Client: The site centres on a leucine presented by a helix of a transposase IS200-like domain-containing protein from Gammaproteobacteria. The target is: MPKPRKLQIALSETPYYHLISRCVRRAFLCGRTETYNFEHRRGWILARLHQLTRMFAIDIAAFALMSNHYHLVVRVDTTKAALWSYQDIIDRWQLLFQLPVLVERYLRGDSSGEAENQVVETILETWRSRLCDISWFMRCLNGILPTIGDRIPSGDWTH

My starting antibody Fv is: VH: EVQLVESGGGLVQPGGSLRLSCAASGFTFSKSYMHWVRQSPGKGLEWVARIHPKLNAARYADSVKGRFTISADTSKNTAYLQMNSLRAEDTAIYYCSRDSRSGGFYMEYWGQGTLVTVSS VL: DIQMTQSPILLSASVGDRVTITCRASQDIYNFLAWYQQRTNGSPRLLIYSASKLQSGVPSRFSGSRSGTDFTLTISSLQPEDEADYYCQQYSRSPLTFGAGTKVEIK

The two are predicted to dock like this:
Amino acid sequence: MPKPRKLQIALSETPYYHLISRCVRRAFLCGRTETYNFEHRRGWILARLHQLTRMFAIDIAAFALMSNHYHLVVRVDTTKAALWSYQDIIDRWQLLFQLPVLVERYLRGDSSGEAENQVVETILETWRSRLCDISWFMRCLNGILPTIGDRIPSGDWTH
Amino acid sequence: EVQLVESGGGLVQPGGSLRLSCAASGFTFSKSYMHWVRQSPGKGLEWVARIHPKLNAARYADSVKGRFTISADTSKNTAYLQMNSLRAEDTAIYYCSRDSRSGGFYMEYWGQGTLVTVSS
Amino acid sequence: DIQMTQSPILLSASVGDRVTITCRASQDIYNFLAWYQQRTNGSPRLLIYSASKLQSGVPSRFSGSRSGTDFTLTISSLQPEDEADYYCQQYSRSPLTFGAGTKVEIK
């Protein structure tokens, strides 16, 4: 797993993280045995980064692709995430993941009561936190999707 | 029991300033969003600002951006609204409210309000 | 900004009547709507959240419903203490916005 490093760029009070990851073929990104050329992989990573910046409260400051690894400088904006409504969180989560049945029921107004509503609200607060989490961001970037298609996350991402 | 007590309202001339306080008790202040909502005969209920006290994350209505500052002191369990460059249209009863338990952005509890009058 | 259009502005009814108040959102807000009651000289009080969920301590004669972007607060049997102003508020997106209110009077 890439290790974040805090960079103090200029006089900013907001920390930046320098992420380095090997360009390893993953089942999600490289599930096909097609070309591994530099331009094809660059296209996939850039498209994924664009998608992820719409989801996460993480800004991309810089990106550099090398032959066998990439560098990424990100800024985590927890203030932005704290200001999201529940609908904002759901919309962002849906960009990549299916909604659980409980959340779908909540949106329809079909929940069975206060206890079910509290479970949904706990789920939404978990998603607020995850959408500020560099480890979750890197999992999504590298093609590991913890919930879609019943994919189980690699344990090595969080140890 | 949740209790919210506003103070600091009064009469002020246009261009003046006031600082409202909201003393809170009966809940974990640092984890609960706090709101200011005002009410006037011409505009009804109008949301003014919210803050997450622990994260110091704040949002404002466009009508008050640049003039009002919401803040919180978690050591005193108190939210504040600093109001600068006051205008006649800021005349209202100002309520503080505690958000829902999980940040749903609806006002679960309301104080009694404090009157602000901006007049020459 | 999401506009909340509330009707009627004024409603006059007798004790025991079924009363309905409507609120229309200018865009889809799902169930992210609250209803408040404000009695004369009082502060607002939460009645309904999530469009249809009754706040603790609120009498069961109050109910809320949603059809698309149209929301309804119903009082099944109006009581004298229900004479008040009623407001809807959306919390789907910032800024949070309220309806203009409905005054309910007892004949």
């Amino acid at each position: 797993m890439p290790k974040p490093r805090k960079l103090q760029i200029a006089l900013s009070e907001t920390p930046y993280y320098h992420l380095i990851s090997r360009c390893v073929r993953r089942a999600f990104l490289c599930g096909r045995t097609e070309t591994y050329n530099f331009e094809h992989r660059r296209g996939w990573i850039l498209a994924r980064l664009h998608q992820l910046t719409r989801m996460f409260a993480i800004d991309i400051a810089a990106f550099a692709l090398m032959s066998n690894h990439y560098h990424l400088v990100v800024r985590v904006d927890t203030t932005k995430a704290a200001l999201w409504s529940y609908q904002d969180i759901i919309d962002r989560w849906q960009l990549l993941f299916q909604l659980p049945v409980l959340v779908e029921r909540y949106l329809r107004g079909d929940s069975s009561g206060e206890a079910e509503n509290q479970v949904v609200e706990t789920i939404l607060e978990t998603w607020r936190s995850r959408l500020c989490d560099i480890s979750w961001f890197m999992r999504c970037l590298n093609g590991i999707l913890p919930t879609i298609g019943d994919r189980i996350p690699s344990g090595d991402w969080t140890h | 029991e949740v209790q919210l007590v506003e103070s600091g309202g009064g009469l002020v001339q246009p261009g003046g300033s006031l600082r409202l306080s909201c003393a809170a008790s009966g809940f974990t202040f640092s984890k609960s969003y706090m709101h200011w909502v005002r009410q006037s005969p011409g505009k009804g209920l109008e949301w003014v600002a919210r803050i997450h006290p622990k994260l110091n994350a704040a949002r404002y209505a466009d009508s008050v951006k640049g003039r009002f500052t919401i803040s919180a002191d978690t050591s005193k369990n108190t939210a504040y609204l600093q109001m600068n460059s006051l205008r006649a249209e800021d005349t209202a009863i100002y309520y503080c409210s505690r958000d829902s338990r999980s940040g749903g952005f609806y006002m679960e509890y309301w104080g009694q309000g404090t009157l602000v009058t901006v007049s020459s | 900004d999401i506009q909340m259009t509330q009707s009627p502005i004024l409603l006059s009814a007798s004790v025991g009547d079924r009363v309905t108040i409507t609120c229309r959102a200018s865009q889809d807000i799902y169930n992210f709507l609250a209803w408040y009651q404000q009695r004369t000289n009082g502060s607002p009080r939460l009645l309904i959240y999530s469009a249809s969920k009754l706040q603790s301590g609120v009498p069961s004669r109050f109910s809320g419903s949603r059809s698309g972007t149209d929301f309804t607060l119903t009082i099944s049997s109006l009581q004298p203490e229900d004479e008040a102003d009623y407001y809807c508020q959306q919390y789907s997106r910032s800024p949070l916005t309220f309806g203009a209110g409905t005054k309910v009077e007892i004949k």

Consultant: The structures are models, so every effect on binding is predicted rather than measured. Numbering runs sequentially along each chain. Binder residues carry VH or VL; the others are the target's.

Client: Round one pairs VH A58P with VL S92L. The alanine grazes Leu83, and the serine's backbone hydrogen-bonds to Ser85.

Consultant: Predicted binding is sharply reduced, with no reliable docking. Proline may distort its loop, or leucine may crowd the interface.

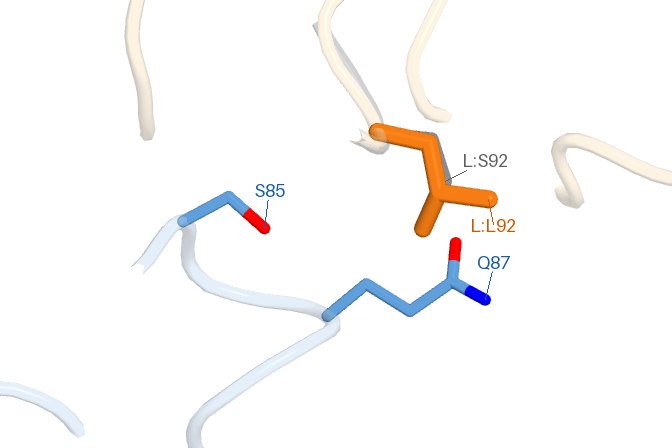
VL S92L overlaid on the earlier pose near Ser85 and Gln87, with the old side chain gray, the new orange and target residues blue. These views use one predicted model apiece and draw its polar contacts as dashes; the text counts only contacts that most of the models share.

Client: What about VL R93D? The arginine rests against Gln87 and forms salt bridges with Asp88 and Asp91.

Consultant: It greatly reduces predicted binding and leaves no dependable pose. Aspartate probably repels the acidic patch that arginine complements.

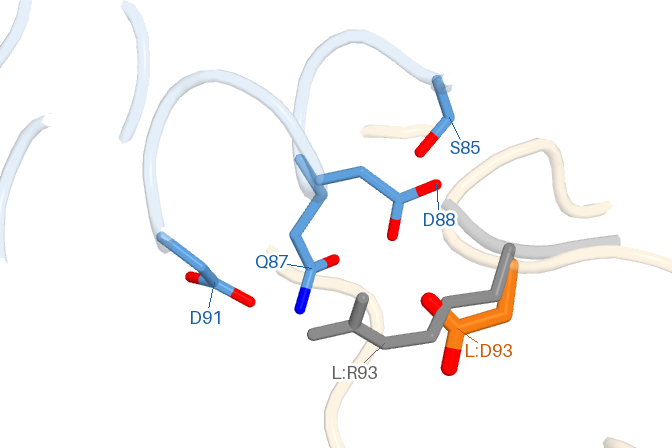
VL R93D overlaid on the earlier pose near Gln87, Asp88 and Asp91.

Client: And VH A57L, where alanine nestles against Thr79 and Leu83?

Consultant: Predicted binding is severely reduced, and the placement becomes uncertain. Leucine seems too large to fit against this helix.

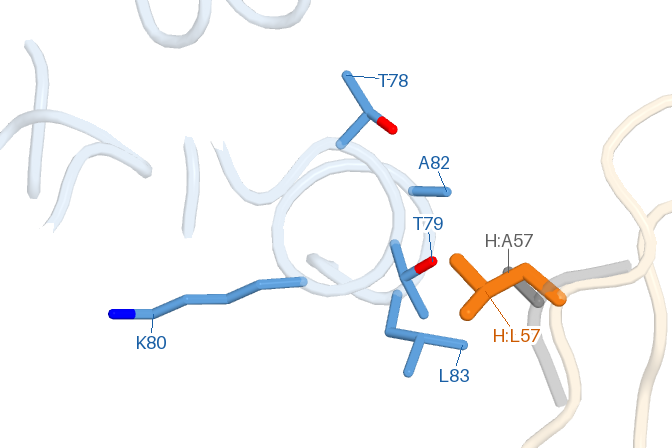
VH A57L overlaid on the earlier pose near Thr79 and Leu83.

Client: Next, that alanine takes VH A57S, alongside VH R59L, whose arginine only brushes Leu83.

Consultant: Predicted binding is improved, making this the running best. Serine keeps the packing and hydrogen-bonds to Thr79's backbone, leucine settles against Leu83, and VH Ser102 gains a hydrogen bond to Glu121. Nonpolar cover for Leu83 plausibly helps, though neither swap is isolated.

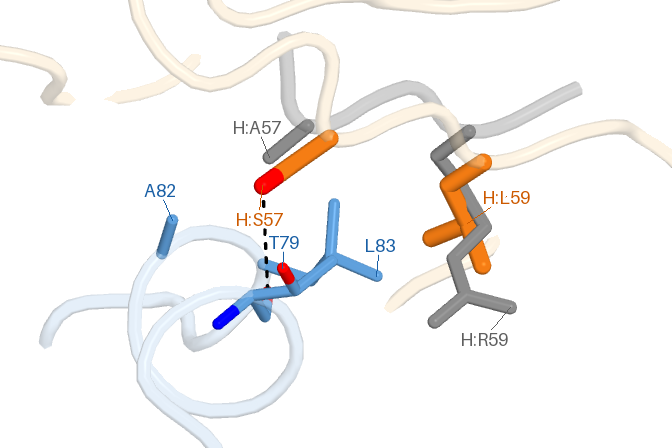
VH A57S and R59L beside Thr79, Ala82 and Leu83.

Client: From there, VH R50K with VH G103K? The arginine hydrogen-bonds to Leu83's backbone; the glycine skims Tyr86.

Consultant: The pair reduces predicted binding. VH Lys50 hardly reaches Leu83, while VH Lys103 lies against Glu125. VH Ser57 and VH Ser102 lose their hydrogen bonds, suggesting that the loops shift unfavorably.

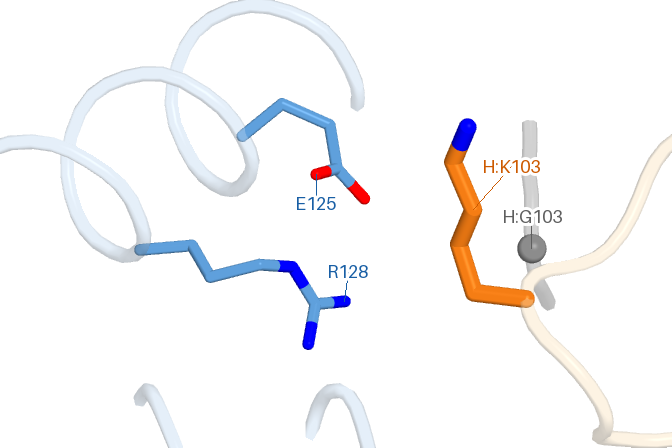
VH G103K beside Glu125 and Arg128.

Client: How about VH G104L with VL F32Q? This glycine also skims Tyr86, and the phenylalanine sits among Tyr86, Gln87, Tyr106 and Leu107.

Consultant: Predicted binding is much reduced, and no convincing complex emerges. Glutamine probably sacrifices aromatic packing, while leucine may not fit where glycine does.

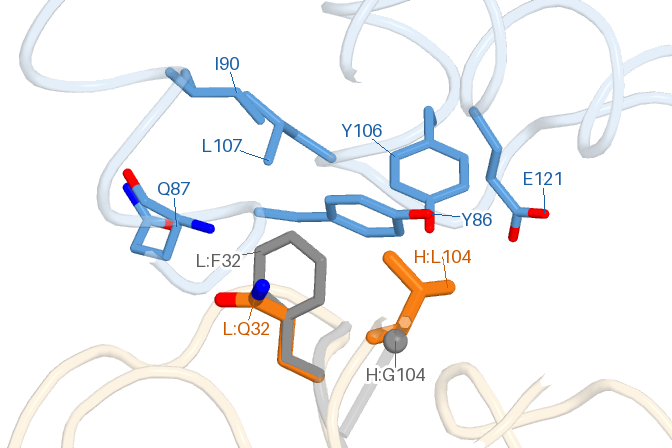
VL F32Q and VH G104L overlaid on the earlier pose near Tyr86, Gln87, Tyr106 and Leu107.

Client: Round seven is VL N31A. The asparagine hydrogen-bonds to Tyr106's backbone.

Consultant: Predicted binding is improved, and the swap joins the running best. Alanine makes a backbone-to-backbone hydrogen bond with Leu107. VL Arg66 loses its bond to Leu107, but VL Lys53 gains one to Gly109's backbone. A smaller side chain may let the backbones approach more closely.

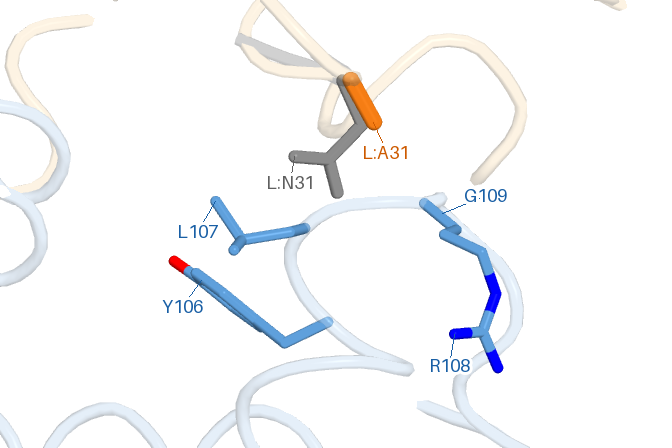
VL N31A beside Tyr106, Leu107 and Gly109.

Client: Then come VH S57A and VL S52N. The first serine now simply leans on Thr79 and Leu83; the second scarcely meets Gly109.

Consultant: Together they improve predicted binding, so both carry forward. Alanine keeps the packing, asparagine hydrogen-bonds to Gly109's backbone, and VL Ser50 bonds to Asn117, although VH Arg101 loses a salt bridge with Glu114. Asparagine's longer reach may help, but the credit belongs to the pair.

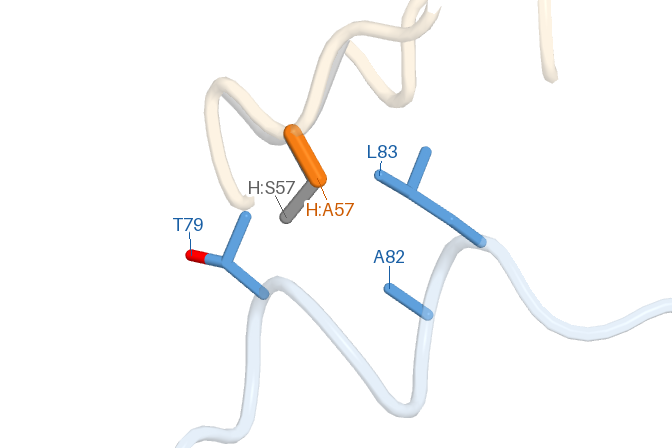
VH S57A beside Thr79, Ala82 and Leu83.

Client: What of VH F105Y with VL N52H? The phenylalanine covers Leu83, Trp84 and Ser85, and the asparagine holds Gly109.

Consultant: Predicted binding is strongly reduced. Tyrosine hydrogen-bonds to Leu83's backbone instead of packing against that residue, and histidine only grazes Gly109. VH Arg50, VL Ser50 and VL Lys53 also lose bonds, so both regions may be disturbed.

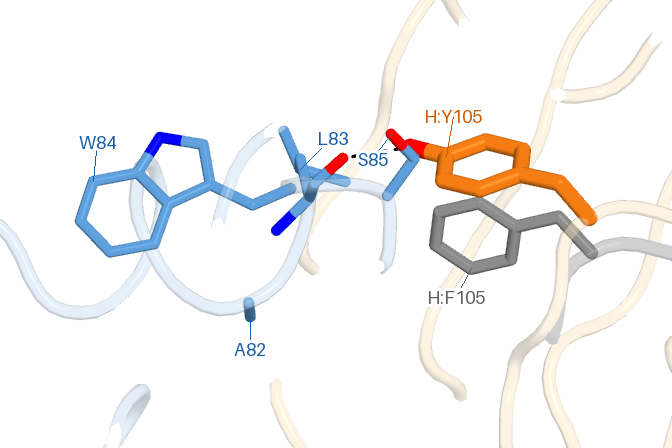
VH F105Y beside Leu83, Trp84 and Ser85.

Client: And VL S92F with VL R93Y? These replace the serine bonded to Ser85 and the arginine bridging Asp88 and Asp91.

Consultant: Predicted binding is heavily reduced, with no trustworthy pose. Tyrosine cannot supply the positive charge, and adjacent rings may be too bulky.

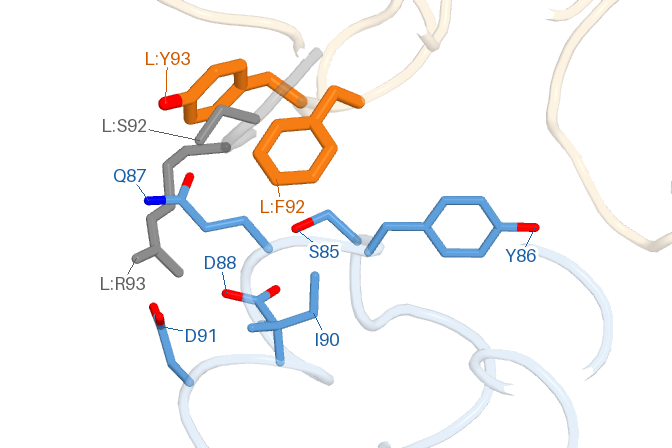
VL S92F and R93Y overlaid on the earlier pose near Ser85, Asp88 and Asp91.

Client: Round eleven combines VH L59M and VL S50G. The leucine contacts Leu83; the serine hydrogen-bonds to Asn117.

Consultant: Predicted binding is essentially unchanged, so the running best stands. Methionine still covers Leu83, while glycine gives up the Asn117 bond. Another nonpolar side chain apparently serves, and that bond looks dispensable.

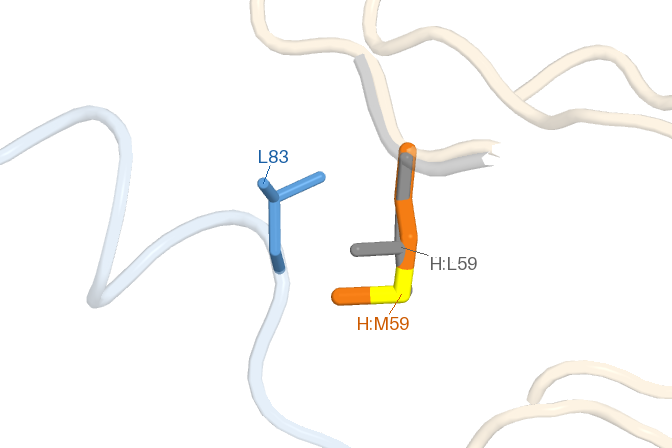
VH L59M beside Leu83.

Client: Suppose that leucine takes VH L59R, with VL A31P replacing the alanine bonded to Leu107's backbone?

Consultant: That greatly reduces predicted binding. Arginine makes little contact with Leu83. Proline touches Leu107 but loses the backbone bond, presumably because it has no amide hydrogen. Either loss could matter.

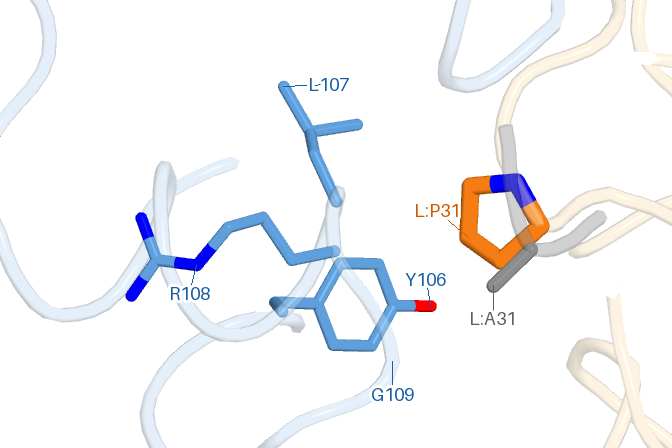
VL A31P beside Tyr106, Leu107 and Arg108.

Client: Next are VH A57E and VL Y30K. The alanine adjoins Thr79 and Leu83, and the tyrosine lies across Gln87 and Leu107.

Consultant: Predicted binding is sharply reduced, and the Fv has no clear placement. Both swaps put charges at packing positions, and glutamate may also be too large.

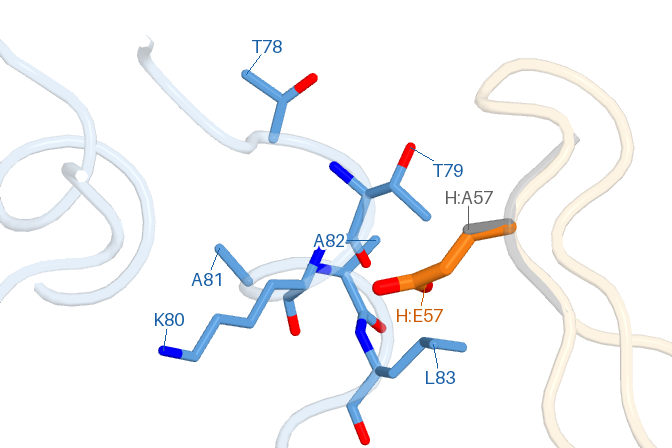
VH A57E overlaid on the earlier pose near Thr79 and Leu83.

Client: What does VH R50I do alone, given the arginine's hydrogen bond to Leu83's backbone?

Consultant: It leaves predicted binding about unchanged and is not kept. Isoleucine makes no lasting target contact, so the bond appears optional. The earlier double-lysine result may therefore owe more to VH G103K.

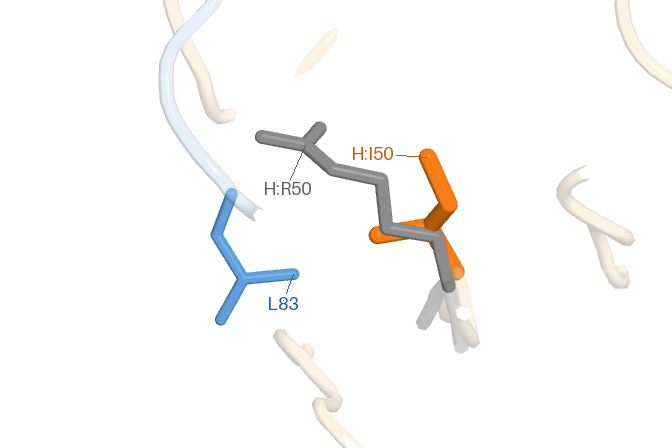
VH R50I beside Leu83.

Client: How do VH F105Q and VL R93G fare? The ring spans Leu83 to Ser85; the arginine engages Gln87, Asp88 and Asp91.

Consultant: Predicted binding is reduced. Glutamine retains only Ser85, glycine has no stable contact, and VH Leu59 slips off Leu83. Lost packing and lost charge pairing probably both contribute.

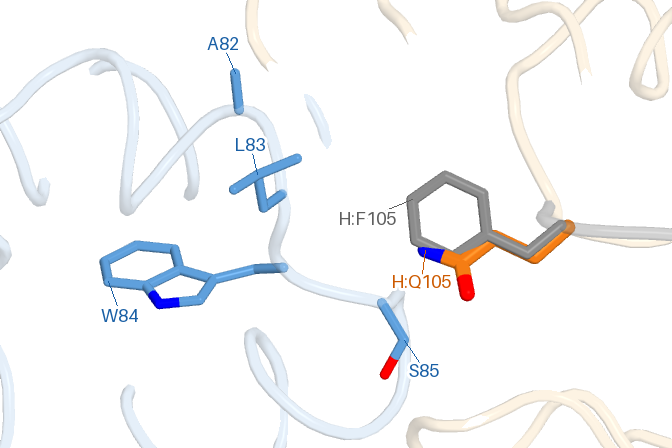
VH F105Q beside Leu83, Trp84 and Ser85.

Client: And VH S102L with VH G103S? The serine bonds to Glu121 and, through its backbone, Tyr86, which the glycine brushes.

Consultant: With predicted binding roughly unchanged, the running best stays. Leucine lies against Glu121 and Glu125, while VH Ser103 takes over the backbone bond to Tyr86 and also bonds to Glu125. Gains seem to offset losses.

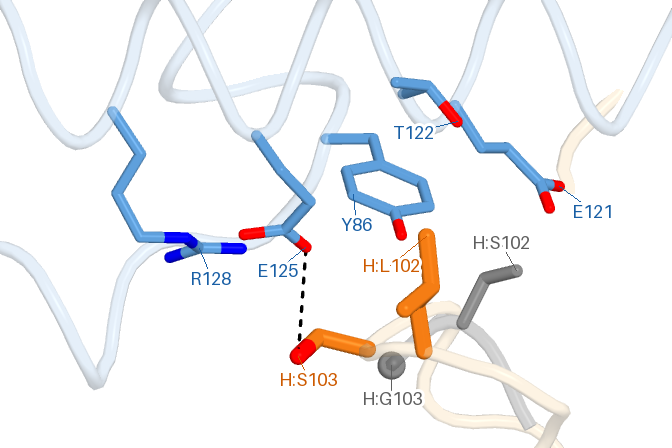
VH S102L and G103S beside Tyr86, Glu121 and Glu125.

Client: What about VL F32W, at the ring among Tyr86, Gln87, Tyr106 and Leu107?

Consultant: Predicted binding is reduced. Tryptophan keeps those contacts and adds a hydrogen bond to Gln87, but VH Phe105 loses Leu83 and VL Ser50 loses Asn117. The larger ring may nudge the whole Fv aside.

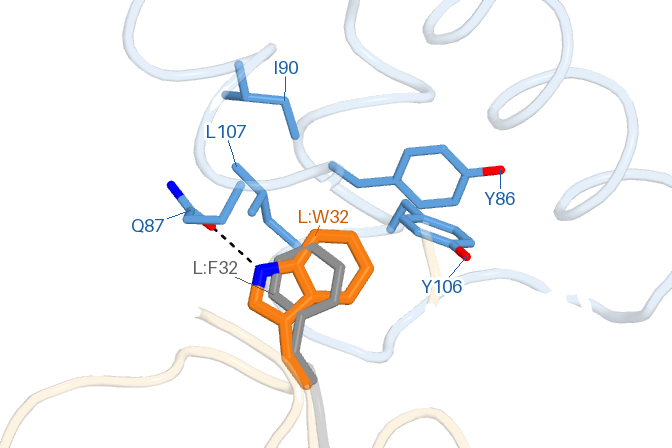
VL F32W beside Tyr86, Gln87, Tyr106 and Leu107.

Client: Which design is best overall?

Consultant: The one from round eight, whose predicted binding is greatly improved over the start, with a confidently modelled interface. It carries VH R59L, VL N31A and VL S52N: VH: EVQLVESGGGLVQPGGSLRLSCAASGFTFSKSYMHWVRQSPGKGLEWVARIHPKLNAALYADSVKGRFTISADTSKNTAYLQMNSLRAEDTAIYYCSRDSRSGGFYMEYWGQGTLVTVSS VL: DIQMTQSPILLSASVGDRVTITCRASQDIYAFLAWYQQRTNGSPRLLIYSANKLQSGVPSRFSGSRSGTDFTLTISSLQPEDEADYYCQQYSRSPLTFGAGTKVEIK

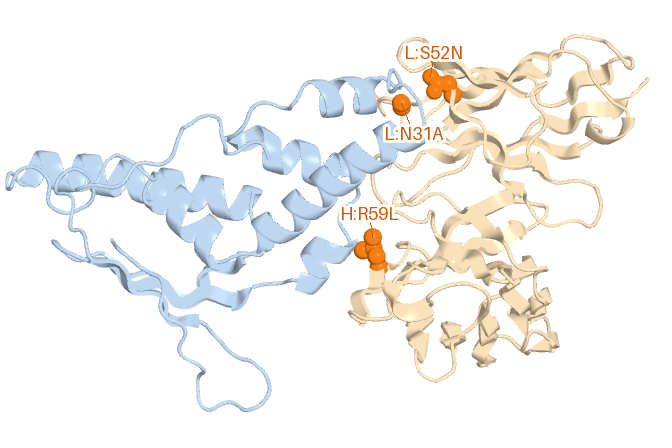
The whole final complex, with the target pale blue, the binder pale orange and side chains that differ from the start as orange spheres.

Client: So what does this target want from a binder?

Consultant: Around Leu83, the predictions favor phenylalanine at VH 105, leucine or methionine at VH 59, and a small alanine or serine at VH 57. They favor arginine at VL 93 for Asp88 and Asp91, with a small serine at VL 92. Gln87 and Leu107 suit the rings of VL Tyr30 and VL Phe32, while VL Ala31 and VL Asn52 engage the backbone at Leu107 and Gly109. Several of these preferences rest on paired swaps and remain tentative.

VH 50, VH 102 and VL 50 appear more tolerant. The models argue against an acid at VL 93, bulk at VH 57 and a larger ring at VL 32, and less directly against proline at VL 31 or polar replacements for the packing aromatics.